# Editing a nanobody against an ArnR1-like winged helix-turn-helix protein

The target is an ArnR1-like winged helix-turn-helix domain-containing protein from the TACK group of archaea. The sequence used may be one domain of it.

Target sequence: MTLLKSHIRILKELVNKGEKGVTASKLVSKREYRVKVIKFLESEGLVKVSYSGGGMRVYATERAKKLLERIEKERPELLVNS

Starting nanobody: QVQLQESGGGLVQPGGSLRLSCIASGRTFSISFYGWFRQVPGKERTFVSGIKVSDGNTYYVNSVKGRFTISRDRAKNTVYLQMNSLKPEDTAVYYCAARLGSNLQTYWGQGTQVTVSS

The predicted pose of the binder on its target:
């Protein structure tokens, strides 16, 4: 599985927000791209989504947290926001 | 909160040397990784070198291996980048970055200009 820089940035933000999650529109502003990216991450088991009030709220999974820990060990520069 | 202040940039001829310094202040006990990044106008910031606080492991982009050395003085909360054998393509603004551990928040300095020109 190969992740884009944008995927890592999204996962970092979700892990930072913890159990509160983040609305999908705040994670990815462009609607067309938003659905594709979130569906991809969900299909990889990296995020969970919930629907409320017509909106999509996104949460990091334990798999995402472990993936970020592995990146921190092997490629810590990828976890620095530019 | 963490504040970073870079220094040591300047104008140097090809083949020359510079030493950059980055002094960290504030809640520095939370920092897990220090990095040097550089940016050329019109392009995004790119990784140069880094040091992990927990084990002291160092990381380098291939283009600087053997020429640049990152080091850290724990007592002074300072990270250094020794830059030897400088080339025109090393010309950039160099930024120090500090990343916190569990929340991954990153702090940046204001940058220091390095210009390598004959």
């Amino acid at each position: 599985m190969t992740l884009l820089k944008s995927h890592i940035r999204i996962l970092k933000e979700l892990v930072n927000k913890g159990e509160k999650g983040v609305t999908a529109s705040k994670l990815v502003s462009k609607r067309e791209y938003r659905v594709k990216v979130i569906k991809f991450l969900e299909s990889e088991g990296l995020v969970k989504v919930s629907y409320s009030g017509g909106g999509m709220r996104v949460y990091a999974t334990e798999r995402a947290k472990k993936l970020l820990e592995r990146i921190e060990k092997e490629r810590p520069e990828l976890l620095v926001n530019s | 909160q963490v504040q970073l202040q870079e220094s040591g940039g300047g104008l140097v001829q090809p083949g020359g040397s510079l030493r950059l310094s980055c002094i960290a202040s504030g809640r520095t006990f939370s920092i897990s990784f220090y990095g040097w990044f550089r940016q050329v106008p019109g392009k995004e910031r790119t990784f140069v070198s880094g040091i992990k606080v927990s084990d002291g492991n160092t990381y380098y982009v291939n283009s600087v291996k053997g020429r640049f050395t990152i080091s850290r003085d724990r007592a002074k909360n300072t990270v250094y980048l020794q830059m030897n054998s400088l080339k025109p393509e090393d010309t950039a603004v160099y930024y120090c970055a500090a990343r916190l551990g569990s929340n991954l928040q990153t702090y940046w300095g204001q940058g220091t200009q390095v210009t390598v020109s004959s």

The site lies mainly at the target's C-terminal end, where helical residues E72, P76, E77 and L79 lead into a loop carrying V80 and N81. Target K12 and N16 sit nearby in an N-terminal helix. The binder approaches with its three complementarity-determining regions (CDRs) and part of its framework, and is numbered sequentially rather than by an antibody scheme.

All structures and changes in binding are computed, not measured. Each mutant is made from the best design so far, called the working design, and compared with it.

## F33M/L104W

Combining F33M in CDR1 with L104W in CDR3 reduces predicted binding. In the working design, binder F33 rests against target P76, E77 and V80, while binder L104 lies against target K12. The mutant cannot be placed reliably on the target, so its contacts are unknown. Either the missing ring at 33 or the added bulk at 104 could be responsible.

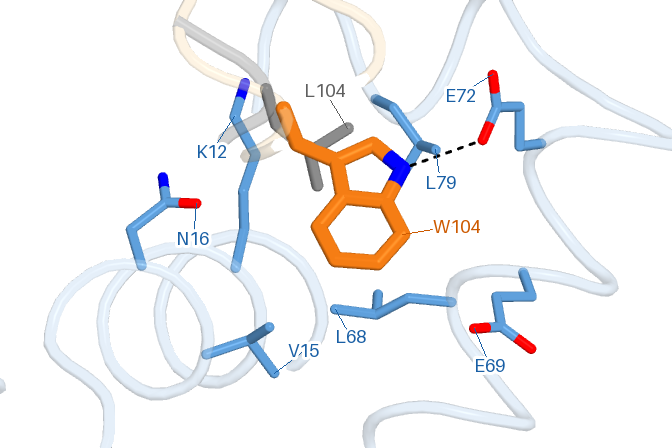
L104W is shown near target K12, L68 and L79, with the old side chain gray, the new one orange and target residues blue. Dashes in these pictures mark polar contacts in a single prediction; the discussion ignores those that don't recur across predictions.

## L104I/T106R

The CDR3 pair L104I/T106R is predicted to be deleterious. Binder L104 originally touches target K12, and binder T106 contacts target V80 and hydrogen-bonds to the backbone of N81. No dependable arrangement emerges for the mutant. A long, positive arginine may be unwelcome near target K12, although isoleucine's branching could also matter.

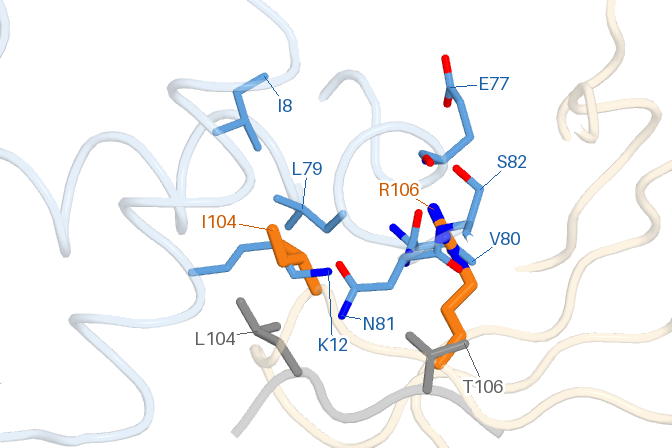
L104I/T106R is overlaid on the working design's pose near target K12, V80 and N81.

## F33L/Y59N

F33L with Y59N in CDR2 gives a predicted loss. Both original aromatic rings touch target P76, a common way to cover proline's nonpolar ring. The mutant's position is uncertain, but leucine and the small, polar asparagine plausibly provide poorer cover.

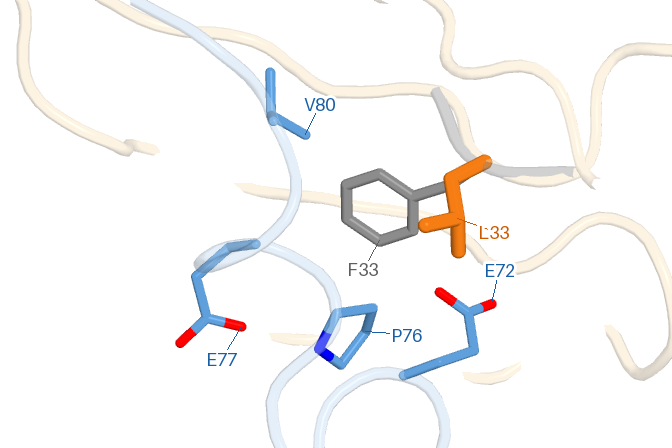
F33L is superimposed on the working design's pose beside target P76, E77 and V80.

## F33N/Y59I

Predicted binding is reduced by F33N/Y59I. The same rings around target P76 are removed, this time with the polar replacement at binder position 33 and the aliphatic one at 59. Again the complex is unresolved. Neither combination appears to substitute for the aromatic pair.

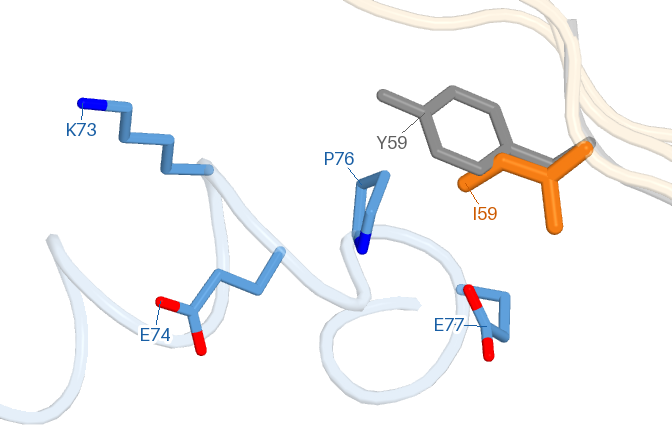
Y59I is laid over the working design's pose near target P76 and E77.

## F33N/R99Q

Pairing F33N with R99Q in CDR3 is predicted to be deleterious. Binder R99 forms a salt bridge with target E72, hydrogen-bonds to the backbone of P76 and leans on L79 and V80. Glutamine is shorter and has no charge for the salt bridge. With the ring at binder position 33 also gone and no trustworthy placement, the cost cannot be divided between the edits. The starting nanobody remains the working design.

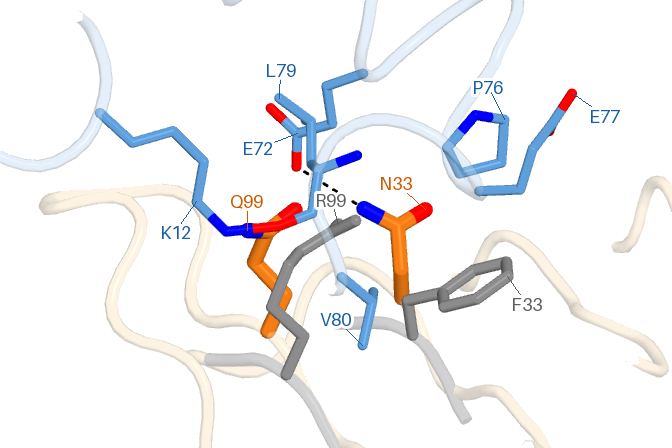
F33N/R99Q is shown with target E72, P76, E77, L79 and V80.

## N103A/L104Y

The CDR3 edits N103A/L104Y improve predicted binding. Where binder L104 touches only target K12, Y104 also reaches L68 and L79. The larger ring probably helps by spanning the hydrocarbon part of the lysine and the neighboring leucines. Binder N103 has no consistent contact, and A103 only grazes target N16, though its contribution is not isolated. The gain comes despite binder R99 losing its hydrogen bond to the backbone of target P76. Both edits are carried forward.

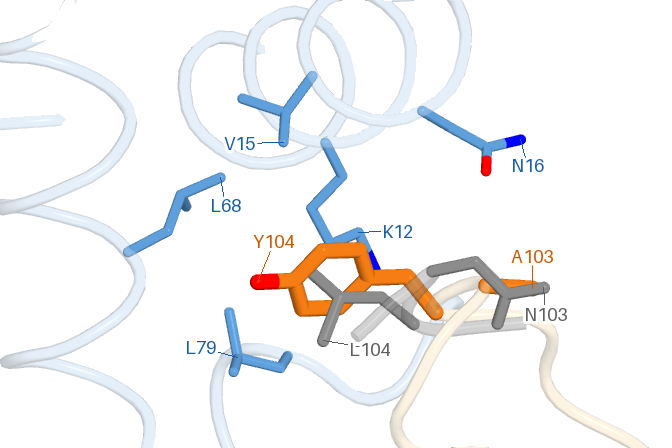
N103A/L104Y is shown with target K12, N16, L68 and L79.

## I31T/S32A

I31T/S32A in CDR1 yields a predicted gain. Neither isoleucine nor threonine at binder position 31 makes a lasting contact, and alanine at 32 gives up serine's faint touch on target E72. Elsewhere, binder Y104 gains a backbone hydrogen bond to target N81 but leaves L68, and binder T106 settles against target V80. The contacts at the edited positions do not explain the result, so the effect may be indirect. Both edits join the working design.

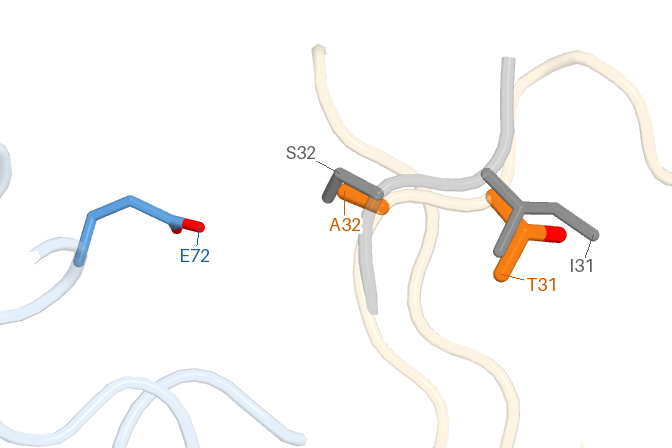
I31T/S32A is shown near target E72.

## F33S/A103I

With F33S/A103I, predicted binding is greatly reduced. Serine is too small to reproduce the packing of binder F33 on target P76, E77 and V80. Binder A103, whose backbone now hydrogen-bonds to target N16, takes on a bulky, branched side chain that might disturb the loop. Both explanations are tentative because the mutant has no reliable placement.

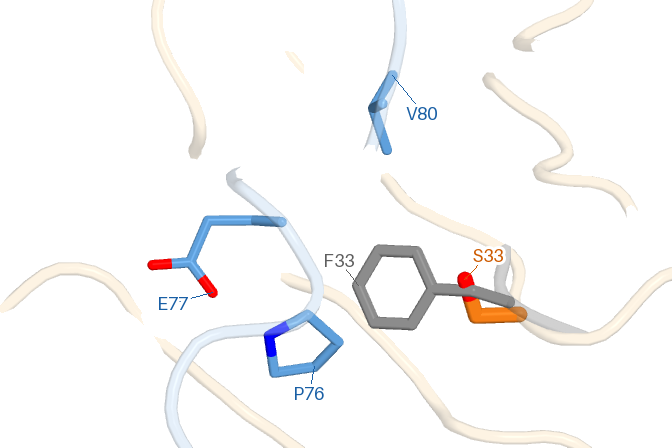
F33S is overlaid on the working design's pose beside target P76, E77 and V80.

## A97L/T106S

The CDR3 mutant A97L/T106S shows a predicted loss. Binder L97 presses against target V80, which alanine only brushes. Binder S106, however, keeps just a marginal touch on target V80 and N81, losing threonine's packing and its hydrogen bond to the N81 backbone. The backbone bond from binder Y104 to target N81 also disappears. The added nonpolar contact seems insufficient to offset a looser hold on the target's tail.

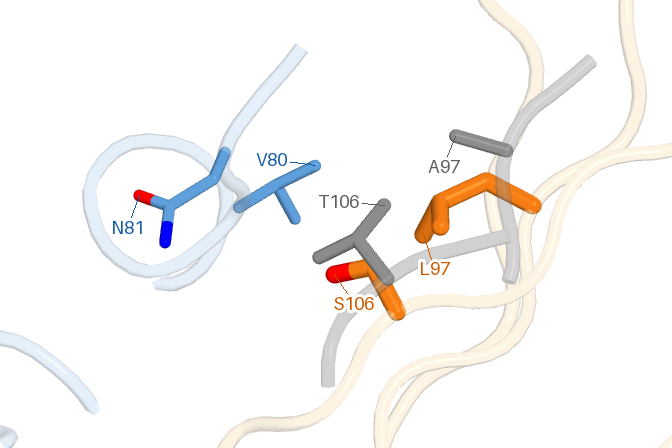
A97L/T106S is shown with target V80 and N81.

## F33A/R99K

F33A/R99K is predicted to be strongly deleterious. Alanine removes the binder ring that covers target P76, E77 and V80. Lysine retains the charge of binder R99, but may not match its reach to target E72 or its packing on L79 and V80. The mutant's contacts cannot be established, and conserving that charge is evidently not enough in this pair.

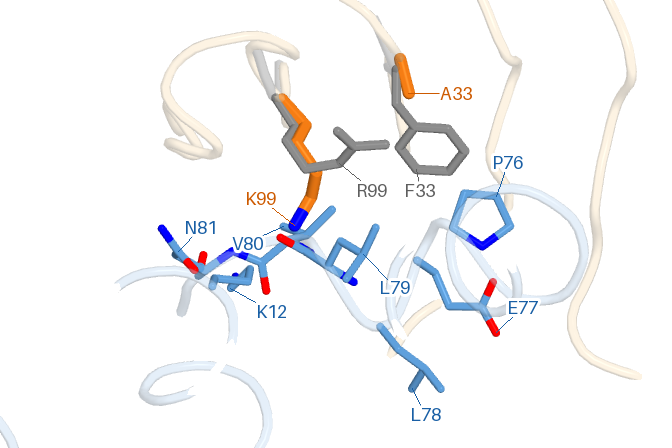
F33A/R99K is superimposed on the working design's pose near target P76, E77, L79 and V80.

## F33L/K52M

F33L together with K52M in CDR2 causes a large predicted loss. Binder K52 hydrogen-bonds to the backbone of target E72 and, like binder F33, lies against target P76. Methionine's side chain cannot donate that bond, and leucine lacks phenylalanine's flat face. Either change could explain why no convincing complex is found.

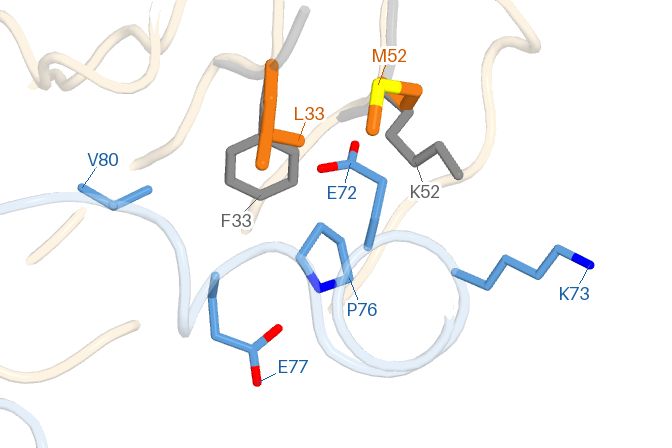
F33L/K52M is laid over the working design's pose near target E72, K73, P76 and V80.

## Y104E/T106Q

Predicted binding is sharply reduced by Y104E/T106Q. Glutamate replaces the binder ring lying on target K12 and L79, while a longer, more flexible glutamine replaces the threonine fitted against target V80 and N81. The new arrangement is uncertain. Any attraction between the glutamate and target K12 apparently fails to compensate.

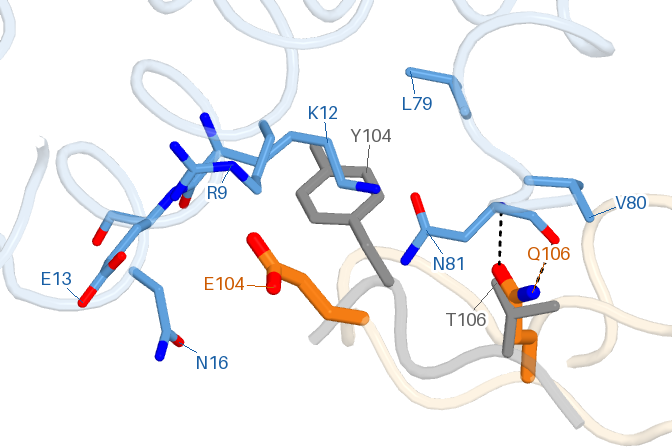
Y104E/T106Q is shown with target K12, L79, V80 and N81.

## G101S/Y104L

G101S/Y104L in CDR3 is predicted to be deleterious. Binder position 101 makes no stable contact before or after. Leucine at 104 keeps the backbone hydrogen bond to target N81, but rests on target N16 instead of K12 and L79. This supports the idea that tyrosine suits that patch, although replacing a flexible glycine may carry its own cost.

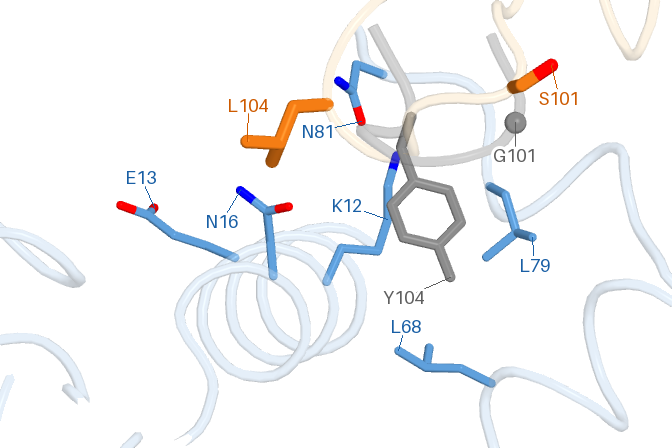
G101S/Y104L is shown near target K12, N16, L79 and N81.

## R99Y/Y104E

The mutant R99Y/Y104E has reduced predicted binding. Binder Y99 preserves the packing on target L79 and V80 and adds K12, but cannot form the salt bridge with target E72. Binder E104 retains none of tyrosine's contacts. A ring at 99 thus appears to be a poor exchange for the charge pair and the ring at 104.

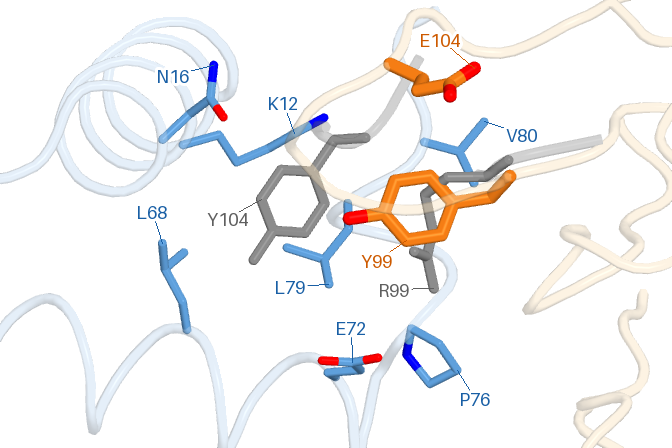
R99Y/Y104E is shown with target K12, E72, L79 and V80.

## F33M/Y104I

A large predicted loss follows F33M/Y104I. The binder gives up one ring on target P76, E77 and V80 and another on target K12 and L79, and no longer takes a well-defined position. Both replacements are hydrophobic, which suggests that size and shape matter at one or both positions.

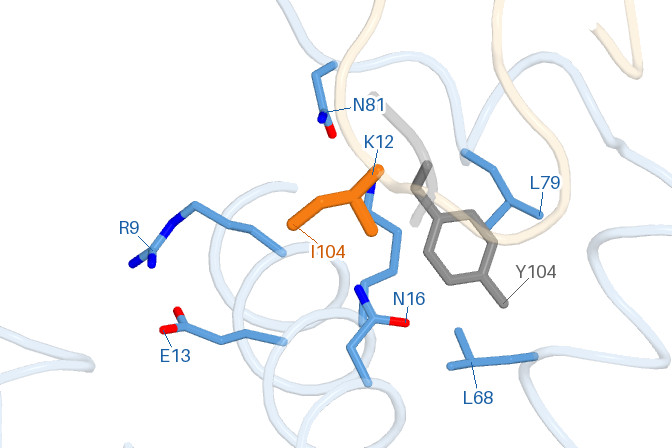
Y104I is overlaid on the working design's pose near target K12, L68 and L79.

## Y59I/R99P

Y59I/R99P greatly reduces predicted binding. Binder I59 still touches target P76, as tyrosine does. Binder P99 keeps only target V80, losing L79 and the E72 salt bridge. Binder Y104 picks up target V15 and L68, but both it and binder T106 lose their hydrogen bonds to target N81. Proline may reshape CDR3 as well as remove a charge, though Y59I could share the cost.

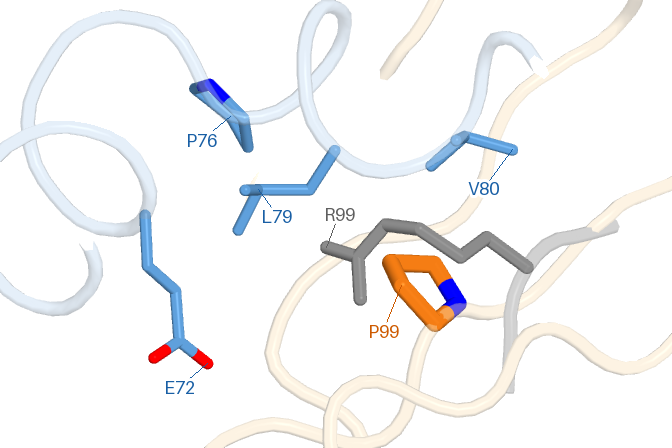
R99P is shown with target E72, P76, L79 and V80.

## A103S/Y104I

The edits A103S/Y104I are predicted to be strongly deleterious. Binder A103 bonds to target N16 through its backbone, which serine could in principle also do. Isoleucine is less likely to reproduce the reach of binder Y104 across target K12 and L79. That makes Y104I the more plausible cause, but it is not tested alone and the mutant's contacts remain unknown.

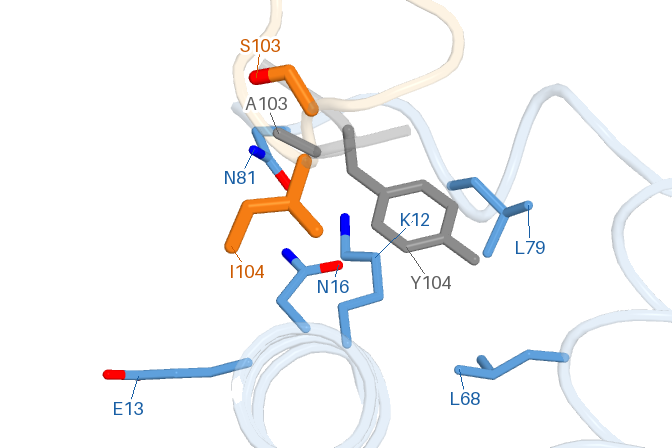
A103S/Y104I is superimposed on the working design's pose near target K12, N16 and L79.

## Q105A/T106E

The CDR3 edits Q105A/T106E are predicted to be beneficial. Binder E106 forms a new salt bridge with target K12 while keeping threonine's contact with V80 and its hydrogen bond to the N81 backbone. Binder A105 loses only glutamine's glancing touch on target N81.

Contacts around target N81 also shift: binder Y104 loses its backbone bond to it, but framework F37 now lies against it and framework R45 hydrogen-bonds to it. The new charge pair is a likely source of the gain, although the edits are not separated. Both are carried forward.

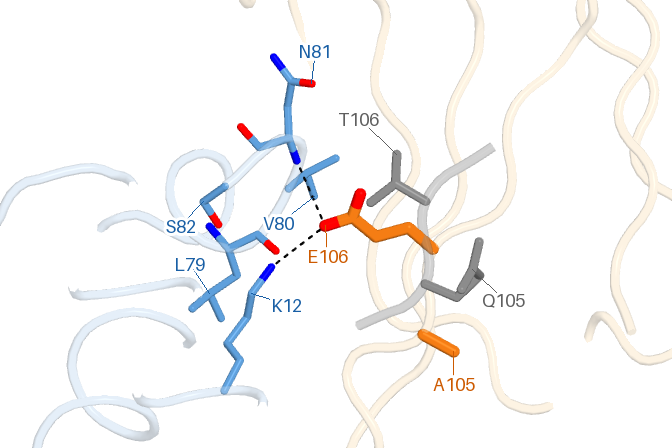
Q105A/T106E is shown with target K12, V80 and N81.

## Y104E/E106S

Y104E/E106S gives a predicted loss. In the working design, binder Y104 covers target K12, L68 and L79, whereas E104 makes only a backbone hydrogen bond to K12. Binder S106 still holds target V80 and N81 but cannot form the salt bridge. Binder F37 and R45 release target N81, and new contacts from binder S102, A103 and W108 apparently do not compensate. Moving the negative charge from 106 to 104 fails to recreate the pairing with target K12.

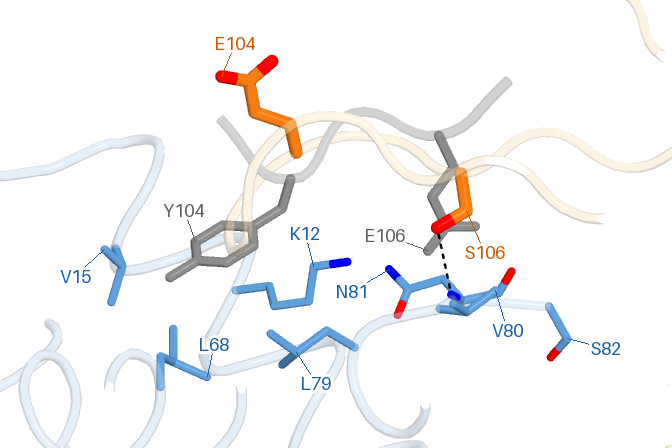
Y104E/E106S is shown near target K12, L68, L79 and N81.

## The final design and what the target wants

The best design carries I31T/S32A/N103A/L104Y/Q105A/T106E. Its predicted binding is greatly improved over the start, and its interface is modelled with moderate confidence.

Final sequence: QVQLQESGGGLVQPGGSLRLSCIASGRTFSTAFYGWFRQVPGKERTFVSGIKVSDGNTYYVNSVKGRFTISRDRAKNTVYLQMNSLKPEDTAVYYCAARLGSAYAEYWGQGTQVTVSS

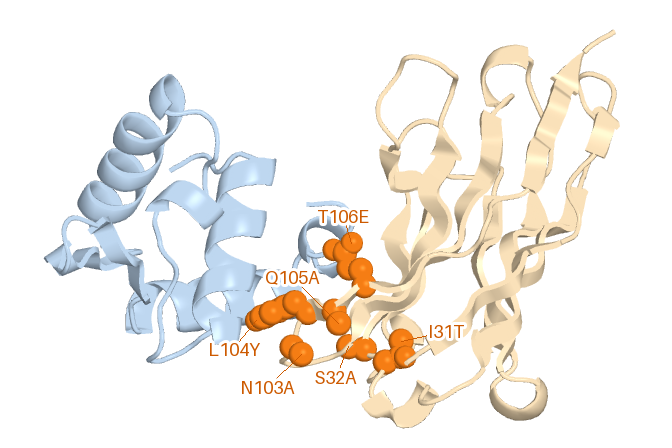
The whole final complex shows the target in pale blue and the binder in pale orange, with side chains that differ from the start as orange spheres.

The predictions favor aromatic cover on two patches: binder F33 and Y59 around target P76, and binder Y104 across target K12, L68 and L79. They also favor matched charges, with arginine at binder position 99 facing target E72 and glutamate at 106 facing target K12. Binder K52 supplies a hydrogen-bond donor for the backbone of target E72 and K73. The small residues at binder positions 31, 32, 103 and 105 accompany predicted gains, but their individual roles are unclear.

The framework carries part of the modelled interface too. Binder F37 and W108 lie against target V80 and N81, binder R45 hydrogen-bonds to target N81, binder F47 meets target E77, and binder E44 pairs with target K5. No mutant tests these positions.

Because all edits come in pairs, advice on single positions is an inference. The predictions disfavor replacing binder F33 or Y104 with aliphatic or polar, non-aromatic side chains, exchanging binder R99, or weakening the hydrogen bonding to target N81. They favor a binder that lays rings over the target's nonpolar patches, pairs the neighboring charges and holds the C-terminal tail.